# Substitutions in a minibinder against a class I SAM-dependent methyltransferase

An arginine on one of the target's helices stood out at this site, meeting backbone, polar and hydrophobic groups of the starting binder. The target was a class I SAM-dependent methyltransferase from Bacillota, possibly a single domain of it, and the binder was a 68-residue minibinder. Every structure and outcome described here was computed, and none was measured.

Target sequence: MGLDIGCGPGLYAEKFHGAGYSVTGIDFSQRSIAYAQEQSILNRSNIQYLYQNYLDMNYSESFDIVTLIYCDYGVLSTRDRSLLLDKIYKALKPNGKLILDVFTPRQHEGKNEQKEWENNISGGFWDENPHLCLNSFYRYDEDLTVLNQTIVVSEHSTQCYNIWEHCFTEHTLINEIRNAGFGQIELFADVAGKPFNNEGTTLCTVITK

Starting binder sequence: MSLISPSSLRRIFSIFGELASTNIEARVVEKLESQVSDDPEDNQYLARRLHRIAVYLGREEEFRKLPR

A model of the two together, with the target as the first chain:
């Protein structure tokens, strides 16, 4: 039994199911979940998809494997990361595994803070009506954190979308995992299981309860 | 069987590695994002996922400016 946390449109869950695993997917995007559910019907995969904030999950010893991939762990605050790890710990069966990846600081090496304006006269991604976007990239290097901010200005509203990203070293990631009560941690360079080399832009852990 | 064997782990890595090396999910998420929504929270989660895929693939400039 597997749980894919932040499953998005369900492409990984479908492949997981195709390999013979029972899978549940959780995501907080309605459009992503609707797409995943439609694909499950079309594929006759019968995957359970939940439109749910995964910070509200409350499973007990239900899963052999939990996945939290595409570096989604790093978008959470320190407190929410700790809460999520506690919920995952409870959700895993004894000897169950968590696969979790993060970006390292090398992912943003050489990127400069910047701002750029876009005028979407005919509408665009953020609004079907004409709008302006200010896209900003900020660095908070002492916190190993970056912010991608989009301010969308339309006739009727101004919206601000923040995409936070906390980056991890091997040490900082292992500390958070151990503080949640996990003791068996294997390191890899990425979700393909490539050998860890401490110079990559990602870091992947396989954690055993 | 409740235990994940070494061979099962290798299979999972193979699956994730194959999908993570392609732009298939990025194209799906781009399509979903092109569906206009007045729900800022849903827009936030889709934009966040597309951004993560683009960073993972090293294609941030390519995906940030794709037309609808």
């Amino acid at each position: 039994m597997g749980l894919d946390i932040g499953c998005g449109p369900g492409l990984y869950a479908e492949k997981f199911h195709g390999a013979g695993y029972s899978v549940t997917g959780i995501d907080f995007s309605q459009r992503s979940i609707a797409y995943a559910q439609e694909q499950s019907i079309l594929n006759r995969s019968n995957i359970q998809y939940l439109y749910q904030n995964y910070l509200d999950m409350n499973y007990s010893e239900s899963f052999d494997i939990v996945t939290l991939i595409y570096c989604d762990y790093g978008v959470l605050s320190t407190r929410d990361r700790s809460l999520l790890l506690d919920k995952i710990y409870k959700a895993l069966k004894p000897n169950g595994k968590l696969i979790l990846d993060v970006f390292t600081p090398r992912q943003h090496e050489g990127k400069n803070e910047q701002k750029e304006w876009e005028n979407n006269i005919s509408g665009g991604f953020w609004d079907e009506n004409p709008h302006l976007c200010l896209n900003s990239f900020y660095r908070y290097d002492e916190d190993l954190t970056v912010l991608n901010q989009t301010i969308v200005v339309s006739e009727h509203s101004t919206q601000c979308y923040n995409i936070w990203e906390h980056c991890f070293t091997e040490h900082t990631l292992i500390n958070e995992i151990r503080n949640a009560g996990f003791g068996q941690i294997e390191l890899f360079a990425d979700v393909a299981g490539k050998p860890f080399n401490n110079e990559g832009t990602t870091l992947c852990t396989v954690i055993t309860k | 069987m409740s235990l994940i064997s070494p061979s099962s782990l290798r299979r999972i890595f193979s699956i994730f590695g194959e999908l993570a090396s392609t732009n298939i999910e990025a194209r799906v998420v781009e399509k979903l994002e092109s569906q206009v929504s007045d729900d800022p929270e849903d827009n936030q989660y889709l934009a966040r996922r597309l951004h993560r895929i683009a960073v993972y693939l090293g294609r941030e400039e390519e995906f940030r400016k794709l037309p609808r």

The arginine, target Arg31, lay against the binder's second and third helices. The third helix also reached target Tyr70 and Phe103, while the first covered a largely hydrophobic surface that included target Tyr12, Phe16 and Val191. All substitutions were in the binder, and each trial was built on and compared with the running best, initially the starting design.

## Trial 1: L32Q and N43E

With L32Q and N43E, the design ranked far worse. Binder Leu32, in the second helix, had rested against target Tyr35 and made a backbone hydrogen bond to target Arg31. Binder Asn43, in the third, had hydrogen-bonded to that arginine and touched target Tyr161. The variant could not be placed reliably on the target, so its contacts were unknown and neither substitution could be singled out.

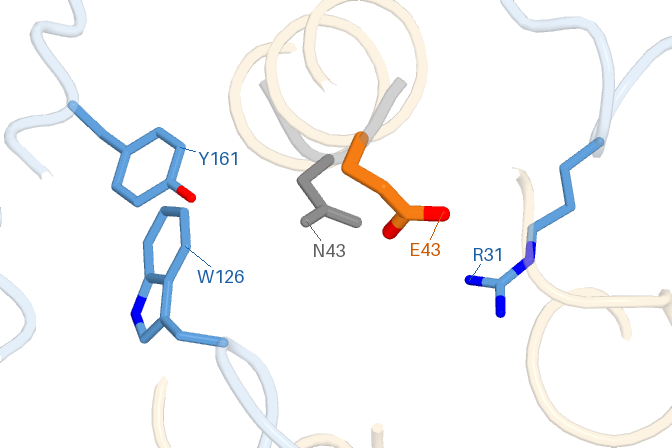
N43E beside target Arg31, Trp126 and Tyr161, with the old side chain gray, the new one orange and target residues blue, as in all close-ups. Dashes in these pictures mark polar contacts in a single prediction; some don't hold up in repeat predictions, and the text doesn't count them.

## Trial 2: V55K

V55K left the ranking about the same and was not kept. In the binder's third helix, lysine preserved the valine's contacts with target Phe103 and Gln107 and added a salt bridge to target Glu165. It also brought its positive charge near target Lys111, which may have offset the attraction.

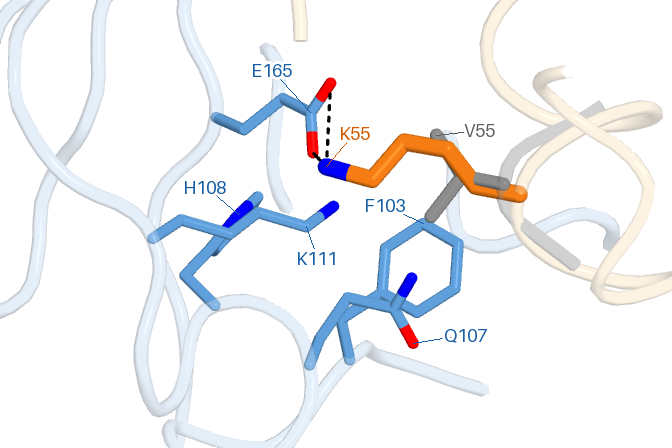
V55K among target Phe103, Gln107, His108, Lys111 and Glu165.

## Trial 3: A20G, D39S, D42S and N43I

The combination of A20G, D39S, D42S and N43I ranked worse. Binder Asp42 had formed a salt bridge with target Arg31 and hydrogen bonds with target Ser29 and the Gln30 backbone, whereas serine held no lasting contact. Binder Ile43 lay against target Trp126 and Tyr161 but could not hydrogen-bond to the arginine through its side chain. Binder Gly20 lost the backbone hydrogen bond to target Tyr12, and position 39 had hardly been engaged. Weakening the polar network around target Arg31 was a plausible cause, though not an isolated one.

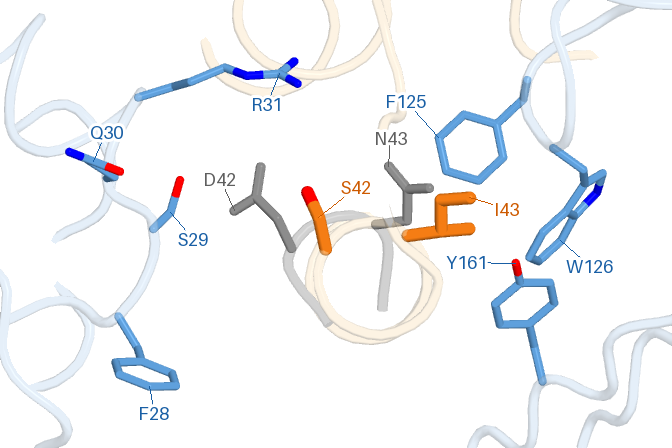
D42S and N43I near target Ser29, Gln30, Arg31, Trp126 and Tyr161.

## Trial 4: F16L and V55K

Pairing F16L with V55K gave a design that ranked better and became the running best. In the binder's first helix, Phe16 had contacted target Tyr12, Thr67, Ile69 and Val191. Leucine kept Tyr12 and Val191 and exchanged the others for target Phe16 and Ile99. Binder Lys55 again paired with target Glu165, and now also hydrogen-bonded to target His108.

Because V55K alone had been neutral, the gain appeared to depend on F16L, by itself or together with the lysine. A smaller, flexible hydrophobic side chain may have fitted this surface more easily than a rigid ring.

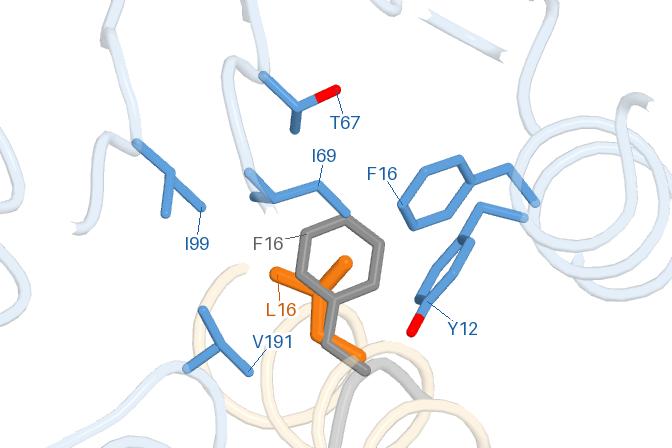
F16L against target Tyr12, Phe16, Thr67, Ile69, Ile99 and Val191.

## Trial 5: I15L and L66V

After I15L and L66V the design ranked much as before, and neither was retained. Binder residue 15, in the first helix, stayed against target Phe16 while trading target Lys15 for Ala19 and Tyr21. Near the binder's C terminus, the shorter Val66 only grazed target Phe125, which leucine had rested against. These conservative exchanges seemed to rearrange hydrophobic contact with little net effect.

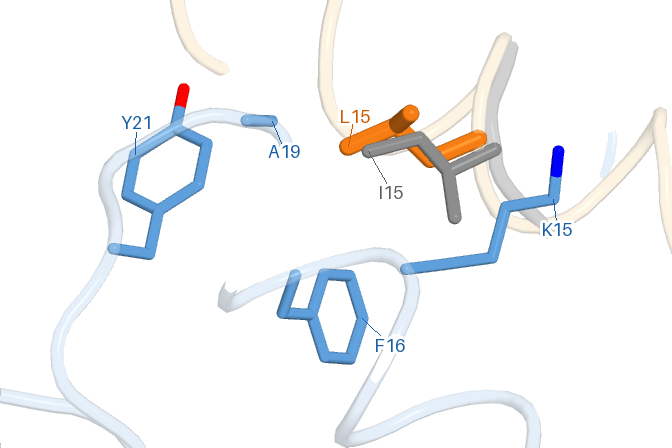
I15L beside target Lys15, Phe16, Ala19 and Tyr21.

## Trial 6: I4Y and A20Y

Two tyrosines, I4Y and A20Y, made the design rank worse. In the binder's N-terminal loop, Tyr4 kept contact with target Asp64 but lost target Lys97. Binder Tyr20 gave up the backbone hydrogen bond to target Tyr12, although its ring met target Tyr12, Tyr70 and Val191 and it hydrogen-bonded to target Asp101. The added contacts evidently did not compensate, perhaps because one or both rings were too bulky.

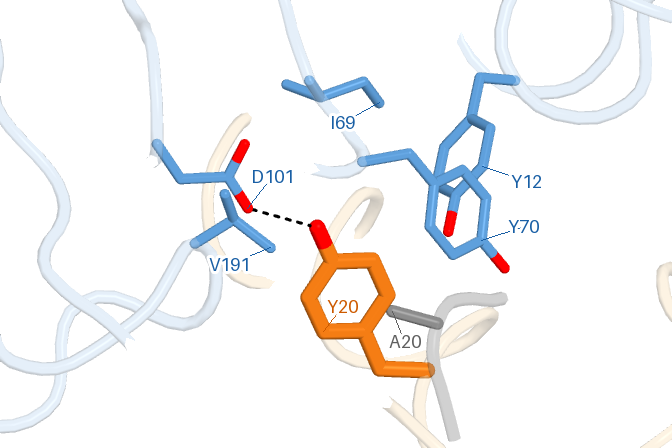
A20Y among target Tyr12, Ile69, Tyr70, Asp101 and Val191.

## Trial 7: N43D

N43D ranked better and was carried forward. Binder Asn43 had hydrogen-bonded to target Arg31 and Tyr161. Aspartate let go of the tyrosine and formed a salt bridge with the arginine, so a second acid beside binder Asp42 probably complemented that positive charge better than an amide did. Glutamate had been part of the far worse design in trial 1, but its greater length could not be separated from the effect of L32Q.

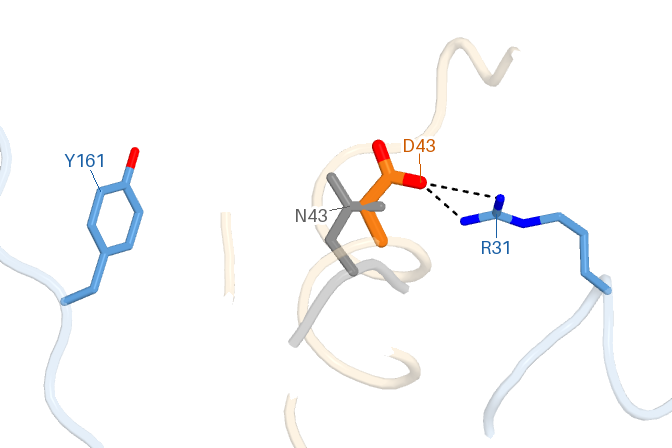
N43D with target Arg31 and Tyr161.

## Trial 8: I12Y, D43W, R49T and E60K

The variant carrying I12Y, D43W, R49T and E60K ranked far worse, and no dependable binding arrangement was predicted. Binder Ile12 had nestled against target Phe16, Tyr21 and Ile65, and binder Asp43 had paired with target Arg31. Binder Arg49, in the third helix, had made a salt bridge to target Asp27 and a hydrogen bond to the target Gly6 backbone. Only binder Glu60 had lacked a stable partner. Any of the other three replacements could have been disruptive.

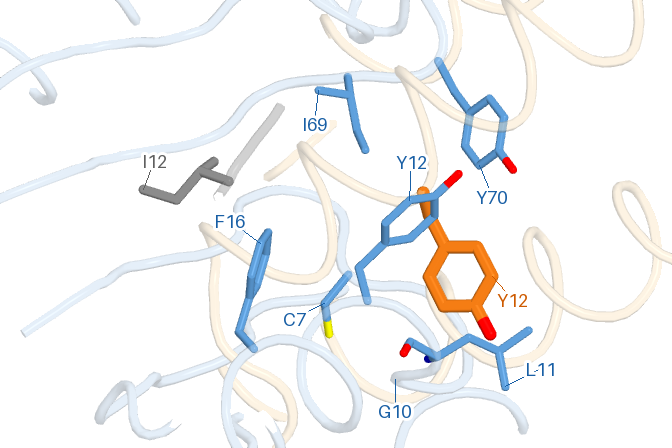
I12Y, with the variant laid onto the earlier design's pose, near target Leu11, Tyr12, Phe16, Ile69 and Tyr70.

## Trial 9: R49V, R52N, Y56M and R68L

Introducing R49V, R52N, Y56M and R68L produced a far worse rank, with the binder's position left uncertain. Besides binder Arg49, this removed binder Arg52, which had formed a salt bridge with target Asp72 and a hydrogen bond to the target Tyr70 backbone. Binder Tyr56 had lain against target Tyr70, Cys71, Phe103 and Thr202, and terminal Arg68 against target Phe125. Much of the third helix's charged and aromatic face changed at once, obscuring individual contributions.

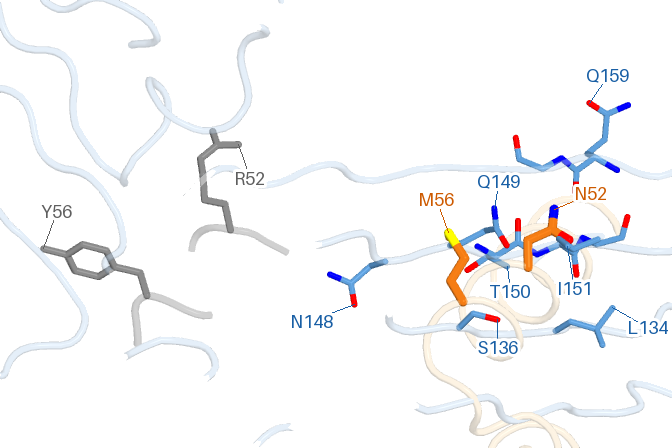
Y56M and R52N, with the variant laid onto the earlier design's pose, near target Leu134, Ser136, Asn148, Thr150 and Gln159.

## Trial 10: R49A

R49A by itself ranked far worse. Alanine made no persistent contact, losing both the salt bridge to target Asp27 and the hydrogen bond to the Gly6 backbone. A long, positively charged hydrogen-bond donor thus appeared important here. Threonine and valine also lack these properties, so removing binder Arg49 might have been enough to explain trials 8 and 9.

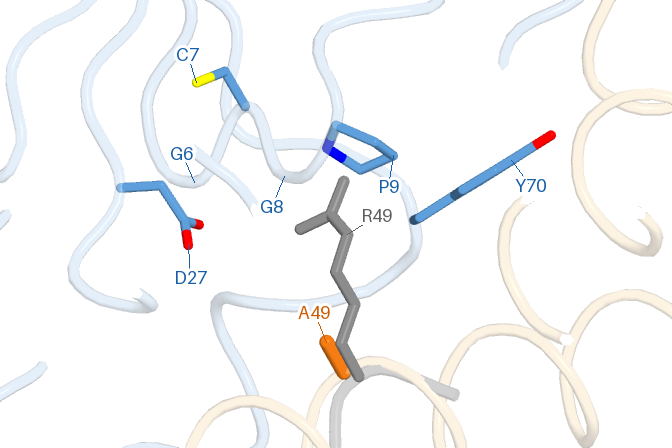
R49A facing target Gly6, Cys7, Gly8, Pro9, Asp27 and Tyr70.

## Trial 11: P40E

The ranking was essentially unchanged by P40E, which was set aside. Binder Pro40, at the start of the third helix, had no consistent partner in the running best, and glutamate merely brushed target Tyr161. The position seemed too peripheral to matter much.

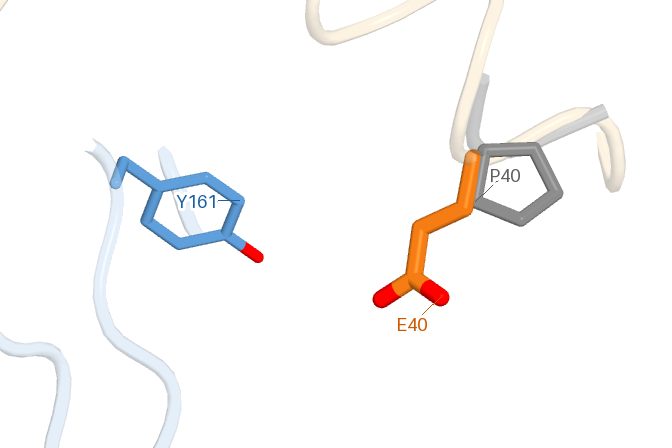
P40E near target Tyr161.

## Trial 12: E33L

E33L ranked level with the running best and was not adopted. In the binder's second helix, Glu33 had only skimmed target Arg31 and Phe125, whereas leucine settled against the phenylalanine, a natural hydrophobic partner. Binder Tyr45 and Arg49, however, lost their polar links to target Asp27, possibly cancelling the benefit.

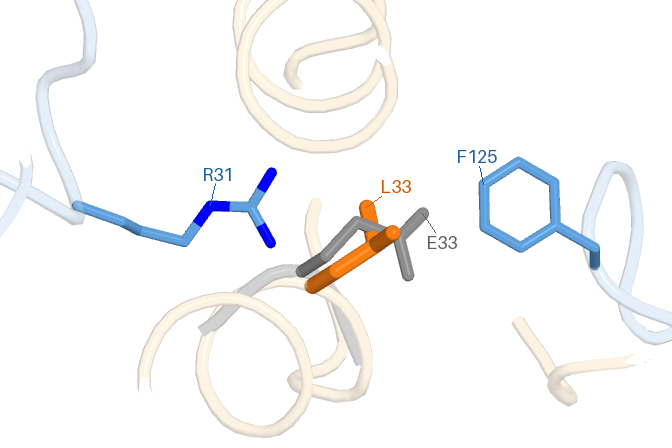
E33L with target Arg31 and Phe125.

## Trial 13: A20S and E33L

Together, A20S and E33L made no appreciable difference to the rank, and the running best stood. Binder Ser20, nearly as small as alanine, preserved the backbone hydrogen bond to target Tyr12 that glycine and tyrosine had lost. Binder Leu33 again met target Phe125, while binder Tyr45 again lost its hydrogen bond to target Asp27.

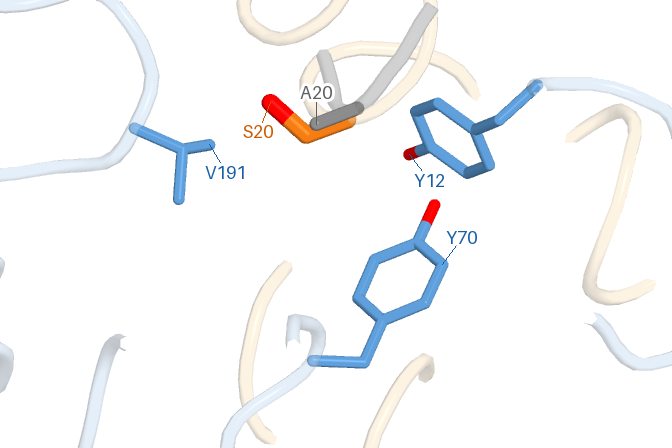
A20S beside target Tyr12, Tyr70 and Val191.

## Trial 14: I4F and E33D

The design with I4F and E33D ranked worse. Binder Phe4 kept target Lys97 and exchanged target Asp64 for Ile65, while binder Asp33 remained as marginal as glutamate. Elsewhere, binder Arg11 parted from target Ala19 and binder Tyr45 from target Asp27. The contacts offered no clear explanation, although both designs with an aromatic residue at binder position 4 had ranked worse.

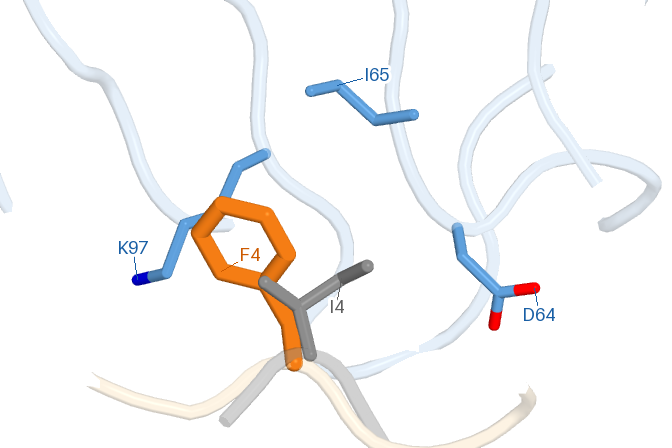
I4F beside target Asp64, Ile65 and Lys97.

## Trial 15: A20S, I24A, E33L and P40E

Combining A20S, I24A, E33L and P40E yielded a design that ranked better and replaced the running best. Binder Ser20 retained the backbone bond to target Tyr12, Leu33 contacted target Phe125, and Glu40 had no regular partner. In the second helix, binder Ala24 only grazed target Leu11, as isoleucine had. Binder Tyr56 gained a hydrogen bond to target Asp101, but binder Gln35 and His51 lost theirs to target Arg31 and Glu165.

Only I24A had not appeared in an earlier, neutral trial. It was never tested alone, however, and its contacts did not explain the gain, which could have arisen from the combination.

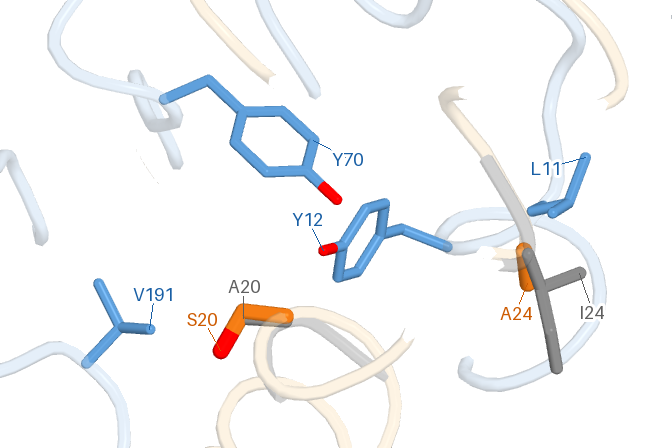
A20S and I24A near target Leu11, Tyr12, Tyr70 and Val191.

## Trial 16: E25W and L32F

With E25W and L32F in the second helix, the design ranked far worse. Binder Trp25 kept contact with target Pro9 and Tyr70, added target Leu11 and hydrogen-bonded to Tyr70. Binder Phe32 stayed against target Ser32 and Tyr35 and reached Pro9, but lost the backbone hydrogen bond to target Arg31. Distant binder Ser2 also detached from target Asp64, suggesting that the larger rings had shifted the binder.

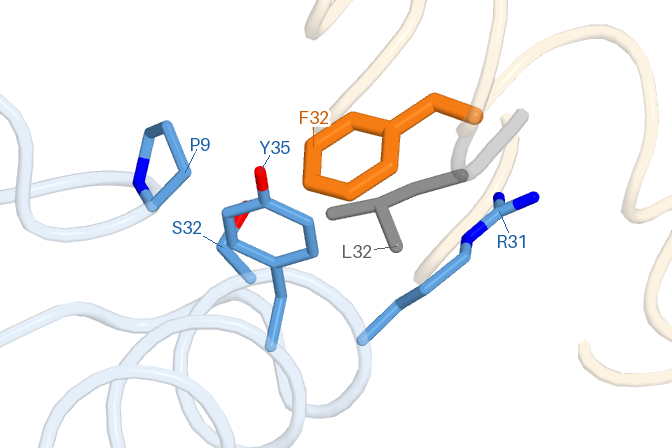
L32F among target Pro9, Arg31, Ser32 and Tyr35.

## The final design and what the target favors

The overall best was the design from trial 15, carrying F16L, A20S, I24A, E33L, P40E, N43D and V55K. It ranked far better than the start, and its interface was predicted with confidence.

Final binder sequence: MSLISPSSLRRIFSILGELSSTNAEARVVEKLLSQVSDDEEDDQYLARRLHRIAKYLGREEEFRKLPR

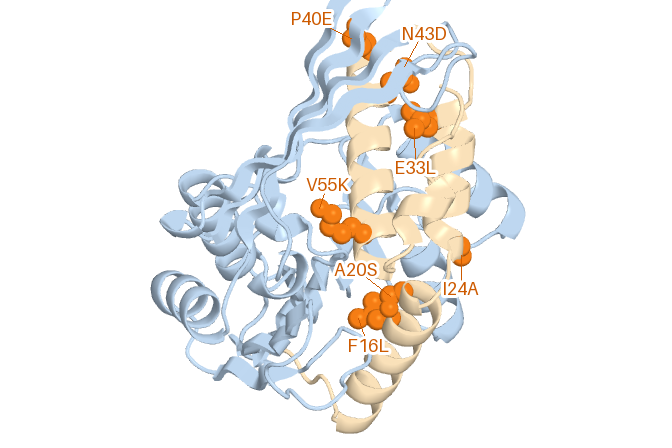
The final complex, with the target pale blue, the binder pale orange and side chains that differ from the start as orange spheres.

The predictions most clearly favored complementary charges on the binder's third helix: arginine at 49 for target Asp27 and the Gly6 backbone, and aspartate at 43, alongside Asp42, for target Arg31. Binder Arg52 and Tyr56 engaged the region around target Tyr70, Asp72 and Phe103, though neither was tested alone. Binder Lys55 paired with target Glu165 but gave no gain by itself.

On the first helix, the predictions favored leucine at 16, within a hydrophobic face that included binder Ile12 and Phe13, and alanine or serine at 20. On the second, they favored keeping Leu32 against target Tyr35, while position 33 tolerated leucine against target Phe125.

The predictions argued most firmly against shortening binder Arg49. More tentatively, since these substitutions came in groups, they disfavored removing the polar partners of target Arg31 and adding aromatic bulk at binder positions 4, 20, 25 or 32, even where it created new contacts.